The target is 5-carboxymethyl-2-hydroxymuconate isomerase from Rhodobacterales: MPHAELKYSSDLEIDAAAILAAIEAVILEHDTGAGACKGRAYPADQFRHSHIAVSVALLSKPHRDEAFSRALLADLESRIKAQLRQPCEFSLGLSYSTPFYVTHFHPG

The starting binder is a nanobody (VHH): EVQLVESGGGLVQPGGSLRLSCAASGFTFSSFVMAWYRQAPGKGRELVAGITIGGSTFYADSVKGRFTISRDNAKNTLYLQMNSLRPEDTAVYYCAALNFRGGGEGNIKHWGQGTLVTVSS

Folding the sequences together gives this model.
């Protein structure tokens, strides 16, 4: 785990792969043990208001406290906005797992 | 030897301003997320504001819009400009260098000794 999702209006010209890579890099800069960030992007052909909504999910861990969360959120916002060329509504959320969550590599 | 030394605390009336400084030595200042915490009498330490290695800032909701954190990496100094002070801002303010290396209770790497801010009506 982590996971990242980009949901954005299709009028935005973005490099989704670059944004997802930046999200992964920022997470690792803040927590070297976070591992790979599984990322995906969803352009919306039907939308109201030009927008991008970014969701980042992490496992809940004791060291991922308020200071960690706020610092990570601040750097994620800065790094993602640096790749946006057009005016749009911007939303970014950080969430943590519940105890009822399963994650592992599936070997096939 | 690692040191974080806060200064600039004092007595101020509600609505007033103070600027806190934290002089750092003995470690690579520019490589740490830096933060201010505060502790009011009988309460635990709470996050006030922070600034990342890249210069992004973040604030507790209670101080947003009134306090401004900044850093000067050339001078190894962290600052907190506190405006529109309220009695509830009364606390000892601590400078902290933060390390988020994935270890639970080890998130805070270094603490200062604190500077007292009193906002008295």

The site consists of a helix running through target residues E66 to S78, the loop before it (P62, H63, D65), and a neighbouring stretch from L28 to G33. Both chains are numbered sequentially, without antibody conventions. All structures and outcomes here are computed predictions, and none has been tested in the lab.

At the start, the binder's framework residue L47 lies against target E66 and A67. In CDR2, T52 and S56 hydrogen-bond to target D75, while F58 covers target R70 and A71. In CDR3, F100 rests on target A67 and F68, and N107 hydrogen-bonds to target D65 and the backbone of H63. Each trial modifies the reference, meaning the best design so far, and is compared with it.

Trial 1, F58L/G102S, scores far below the starting design. Binder F58 spreads its ring over target R70 and A71, whereas G102 in CDR3 only grazes target D31 and H63. The variant has no reliable docked position. Losing the aromatic surface or restricting a flexible glycine could each be responsible, and the pair does not separate them.

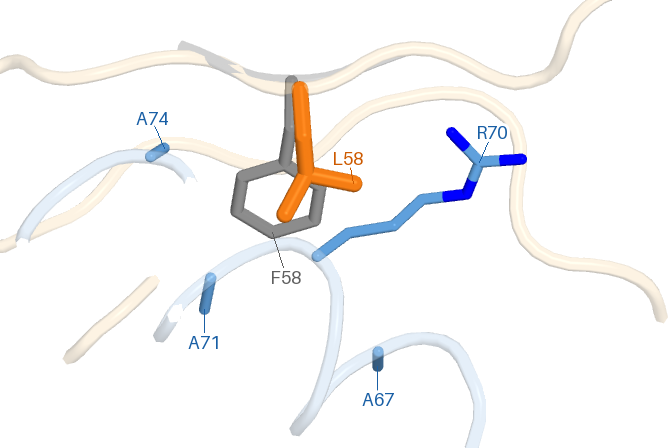
F58L laid onto the earlier pose, with the old side chain in gray, the new one in orange, and target A67, R70, A71 and A74 in blue. Only one of the repeated predictions is pictured each time, with dashes for its possible hydrogen bonds; some don't hold up in repeat predictions, and the text doesn't count them.

In trial 2, L98E is predicted to be strongly deleterious. This CDR3 leucine makes only glancing contact with target A67, yet with glutamate the binder cannot be placed with confidence. So small a contact hardly explains the result, though a charge may be costly where leucine supports nonpolar packing at the base of the loop.

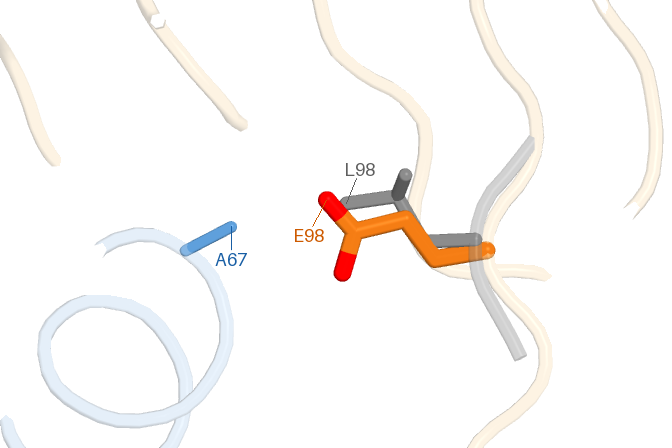
L98E superimposed on the earlier pose, beside target A67.

Trial 3 tests T52R, which ranks much lower than the reference. The binder's threonine fits against target A71 and D75 and hydrogen-bonds to the aspartate. Arginine could in principle pair with that acid, but no convincing complex emerges. It is probably too long for a position so close to the helix.

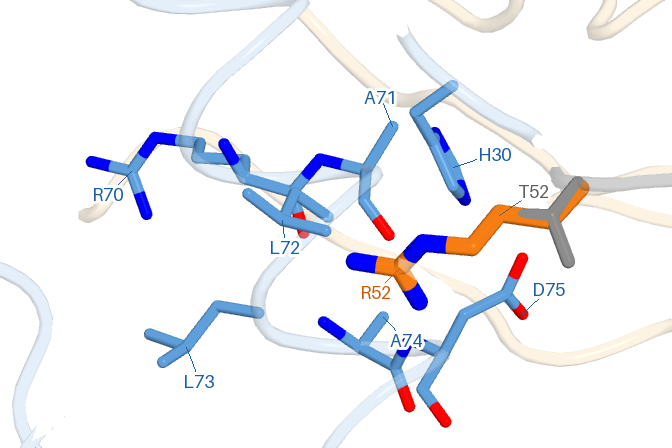
T52R on the earlier pose, with target H30 and the helix from R70 to D75.

K109R, in trial 4, is predicted to improve binding. The CDR3 lysine has no consistent partner on the target, while arginine forms a salt bridge with target D65. Its longer reach and broad guanidinium group plausibly suit this carboxylate better. Binder N107 loses its own hydrogen bond to that aspartate, but the exchange is favorable overall, and the K109R variant becomes the reference.

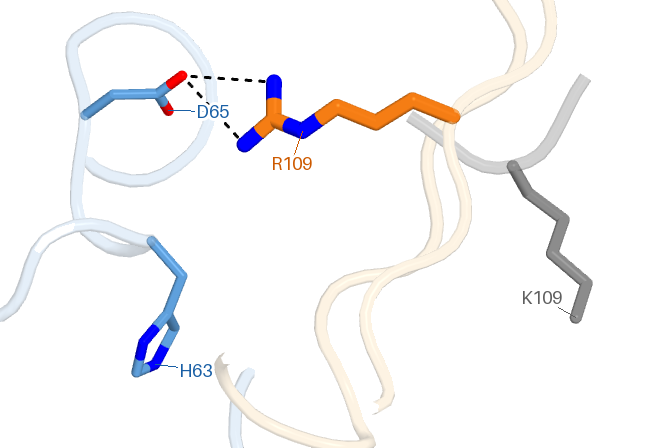
K109R with target H63 and D65.

Trial 5 introduces R101Y and scores far below this new reference. Binder R101, in CDR3, hydrogen-bonds to the backbone of target E29, lies against target T32, and bonds to that threonine through its own main chain. With tyrosine, the docking becomes uncertain. A rigid ring presumably cannot reproduce the way arginine extends along this stretch and donates hydrogen bonds.

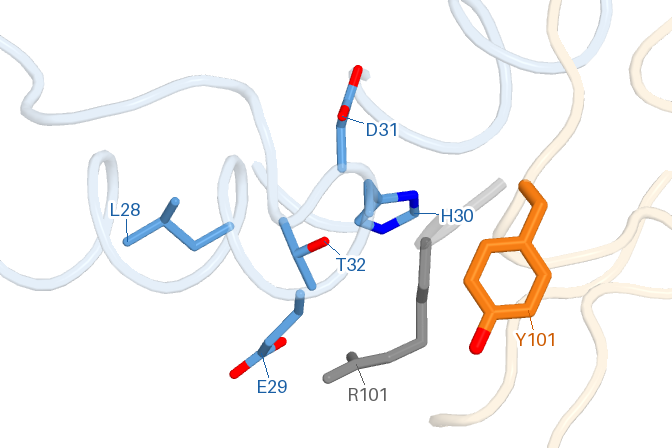
R101Y overlaid on the earlier pose, alongside target L28 to T32.

In trial 6, Y59V is predicted to impair binding severely. The backbone of this CDR2 tyrosine hydrogen-bonds to target R70 in the starting design, but in the current reference the two residues only brush each other. The valine variant gives no dependable pose. Direct contacts do not explain this, and the effect may come through the shape of the strand that carries binder F58.

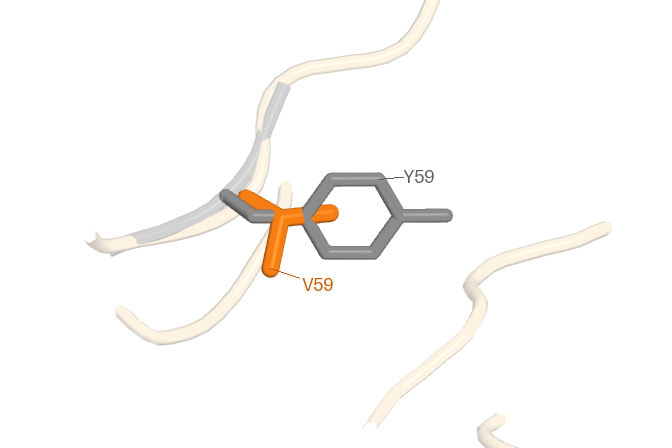
Y59V on the earlier pose, with no target residue near enough to be drawn.

R101E ranks far lower in trial 7. The arginine's contacts with target E29 and T32 give way to a complex that cannot be modelled reliably. Glutamate is shorter, cannot donate a side-chain hydrogen bond to a backbone carbonyl, and brings negative charge toward target E29 and D31. Repulsion is unlikely to be the whole explanation, since uncharged tyrosine also fares badly.

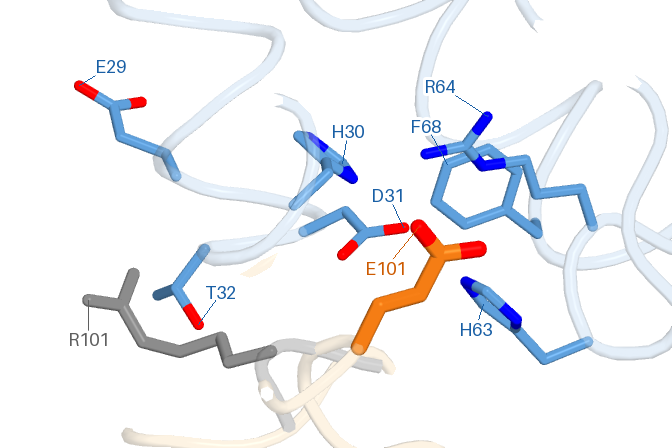
R101E placed on the earlier pose, among target E29 to T32, H63, R64 and F68.

Trial 8 combines F58Y/R101T, and the pair is predicted to diminish binding sharply. In the reference, binder F58 covers target R70, A71 and A74, while binder R101 holds target E29 and T32. The variant settles into no trustworthy pose. Because two separate patches change at once, this trial alone cannot assign the loss to either.

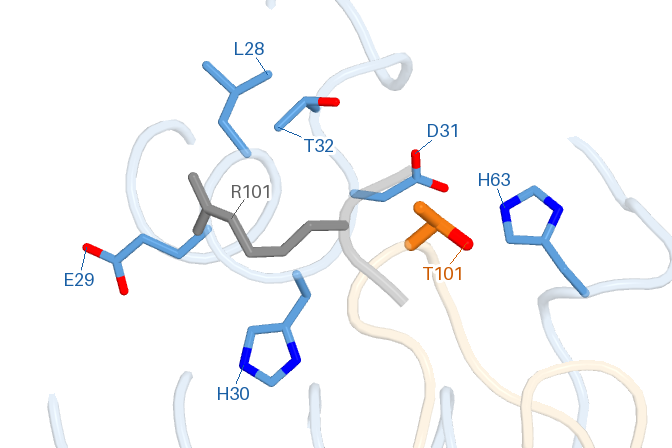
The R101T substitution on the earlier pose, near target L28 to T32 and H63.

In trial 9, V33I is predicted to be beneficial. This CDR1 position sits against target A71 both before and after the substitution. Alanine's small side chain leaves room on the helix surface, and isoleucine's extra carbon probably fills it more snugly without adding a polar group. V33I joins K109R in the reference.

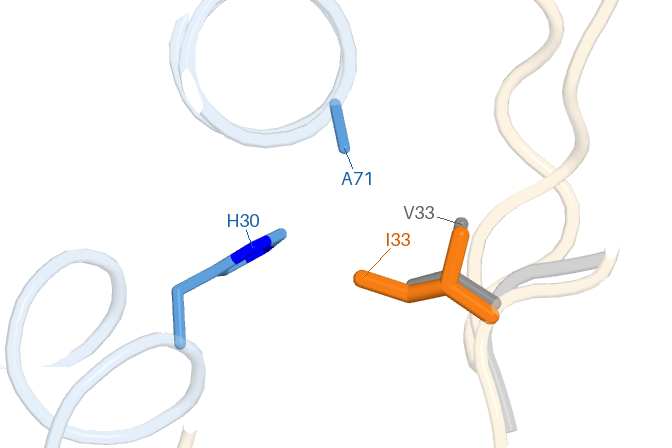
V33I with target H30 and A71.

Trial 10 takes F58Y alone, and it scores far below the reference. The phenylalanine lies across target R70, A71 and A74, and adding just a hydroxyl leaves the binder without a credible placement. A likely reading is that the ring tip has no room for it, or no partner to make up for the water it would shed. This substitution could be enough to account for trial 8.

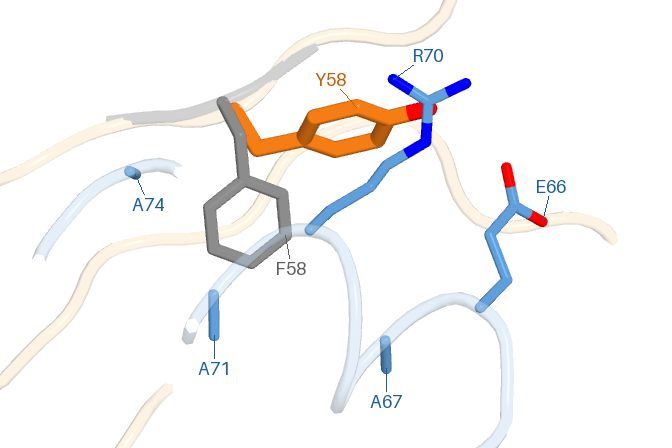
F58Y superimposed on the earlier pose, facing target E66, A67, R70, A71 and A74.

With I33V/I53T, trial 11 ranks lower. Binder position 33 still touches target A71 as valine, and position 53 in CDR2 has no lasting target contact as either residue. The drop is consistent with undoing the gain of trial 9, so the effect of I53T itself remains unknown. The reference keeps both isoleucines.

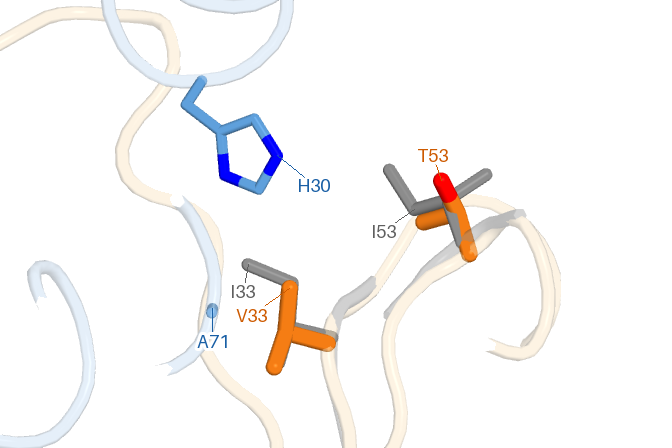
I33V/I53T with target H30 and A71.

Trial 12, R101V, is predicted to be highly deleterious. In the current reference, binder R101 makes main-chain hydrogen bonds with target H30 and T32 and rests against the latter. Valine has the same backbone groups, yet yields no well-defined complex. This suggests that the long side chain helps hold the main chain where those bonds can form.

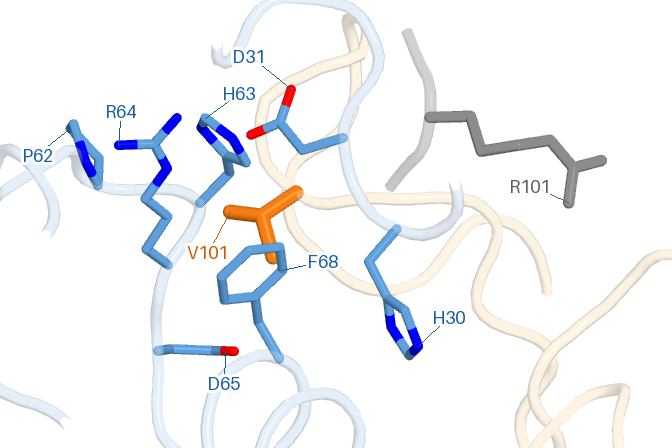
R101V on the earlier pose, with target H30, D31, P62 to D65 and F68.

R101T on its own, in trial 13, also scores far below the reference. No reliable pose remains to preserve the arginine's contacts with target H30 and T32, so a hydroxyl on a valine-sized residue is no remedy. With aromatic, acidic, small nonpolar and small polar replacements all disfavored, the position seems to need arginine's combination of length, positive charge and hydrogen-bond donors.

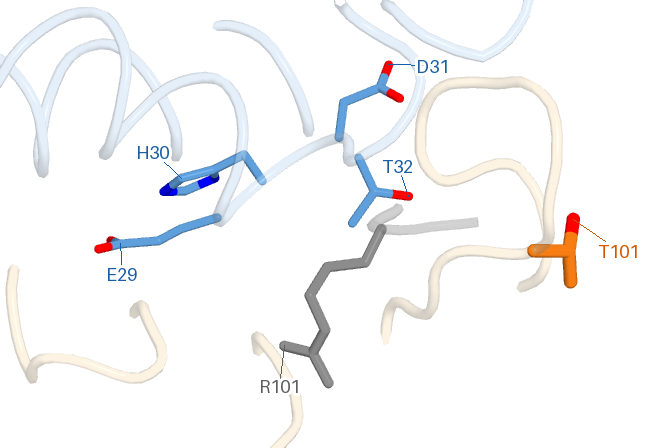
R101T overlaid on the earlier pose, next to target E29, H30, D31 and T32.

In trial 14, S56Y is predicted to diminish binding greatly. The CDR2 serine nestles against target A74 and D75 and hydrogen-bonds to the aspartate. Tyrosine instead touches and hydrogen-bonds to target S78, about a turn farther along the helix. The larger residue apparently overshoots, and its new bond to a neutral serine seems a poor trade for a close one to a carboxylate.

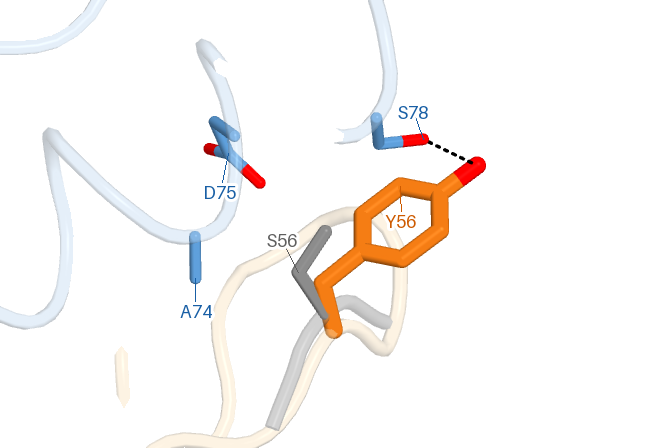
S56Y with target A74, D75 and S78.

Trial 15 makes two CDR3 substitutions, G104P/N107S, which together are predicted to boost binding. Binder G104 offers a backbone hydrogen bond to target H63, whereas proline lays its ring against both target P62 and H63. At binder position 107, asparagine's packing on that histidine dwindles to a light touch from serine. Added packing and a stiffer loop are plausible reasons for the gain, but neither substitution can be credited alone. Both enter the reference.

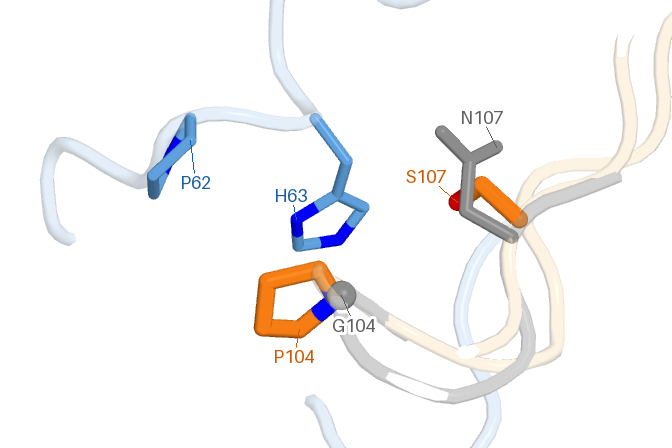
G104P/N107S with target P62 and H63.

G103Y ranks lower in trial 16. The CDR3 glycine skims target D31 and H63, and tyrosine manages only a faint contact with target T32. Meanwhile, binder R101 loses its backbone-to-backbone hydrogen bonds with target H30 and T32, and binder P104 comes away from target H63. Glycine probably permits a loop shape that lets these neighbours engage.

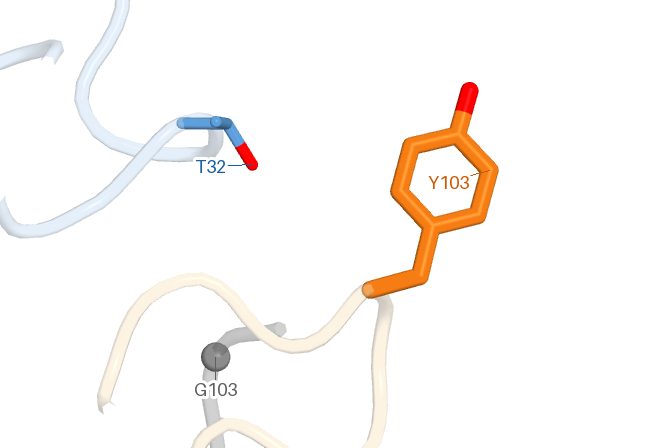
G103Y near target T32, with the old binder laid onto the new pose.

In trial 17, P104Q is predicted to be neutral. Glutamine keeps the packing against target P62 and replaces proline's packing on target H63 with a backbone hydrogen bond. The two arrangements appear roughly equivalent, which argues that proline's rigidity is not essential here. The reference retains P104.

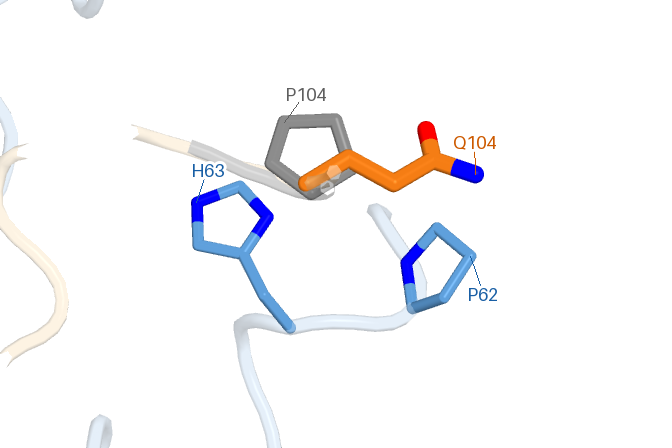
P104Q with target P62 and H63.

Trial 18 tests R109H, which is predicted to impair binding substantially. The salt bridge to target D65 disappears, and histidine finds no stable contact in its place. The pose also shifts, and binder S56 loses its packing on target D75. Histidine is short and mostly uncharged at neutral pH. Taken with lysine's lower ranking, this suggests that both the charge and the reach of arginine matter.

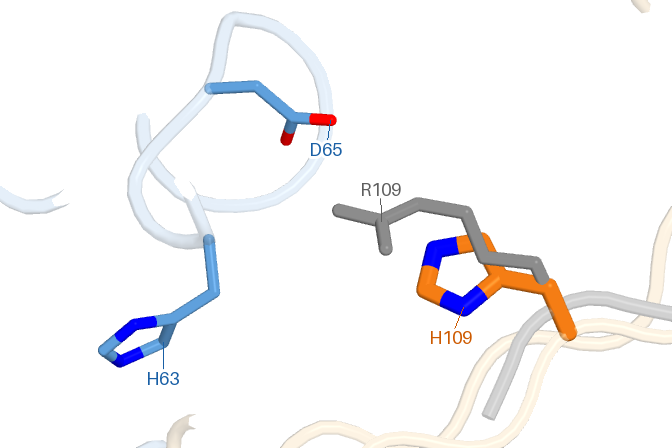
R109H with target H63 and D65.

The best design overall is the one from trial 15, carrying V33I/G104P/N107S/K109R. It ranks far higher than the start, and its interface is predicted with confidence.

Its sequence is: EVQLVESGGGLVQPGGSLRLSCAASGFTFSSFIMAWYRQAPGKGRELVAGITIGGSTFYADSVKGRFTISRDNAKNTLYLQMNSLRPEDTAVYYCAALNFRGGPEGSIRHWGQGTLVTVSS

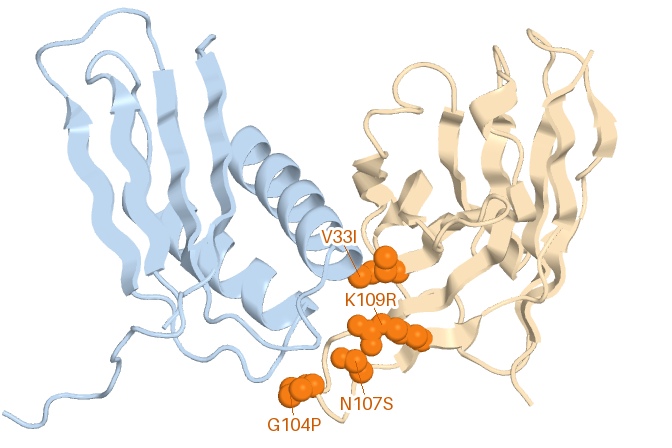
The whole final complex, with the target in pale blue, the binder in pale orange, and the side chains that differ from the start as orange spheres.

For this target, the predictions favor close nonpolar packing over the alanine-rich face of the helix. Binder L47 and F100 cover target A67 and its neighbours, although neither is varied here. Isoleucine is preferred to valine at binder position 33, against target A71, and phenylalanine is preferred to tyrosine at binder position 58, over target R70, A71 and A74. Beside this patch, target D75 is best served by the small hydroxyl-bearing side chains of binder T52 and S56.

In CDR3, the predictions favor two arginines: R101 along target E29 to T32, and R109 paired with target D65. Between them, glycine is preferred to tyrosine at binder position 103, while position 104 accepts proline or glutamine against target P62 and H63, both assessed with serine at binder position 107.

The changes to avoid, on these predictions, are bulky residues at binder positions 52 and 56, a hydroxyl on the ring of F58, and replacement of either CDR3 arginine. Binder L98 and Y59 are also worth keeping, since a residue that hardly touches the target can still be costly to change.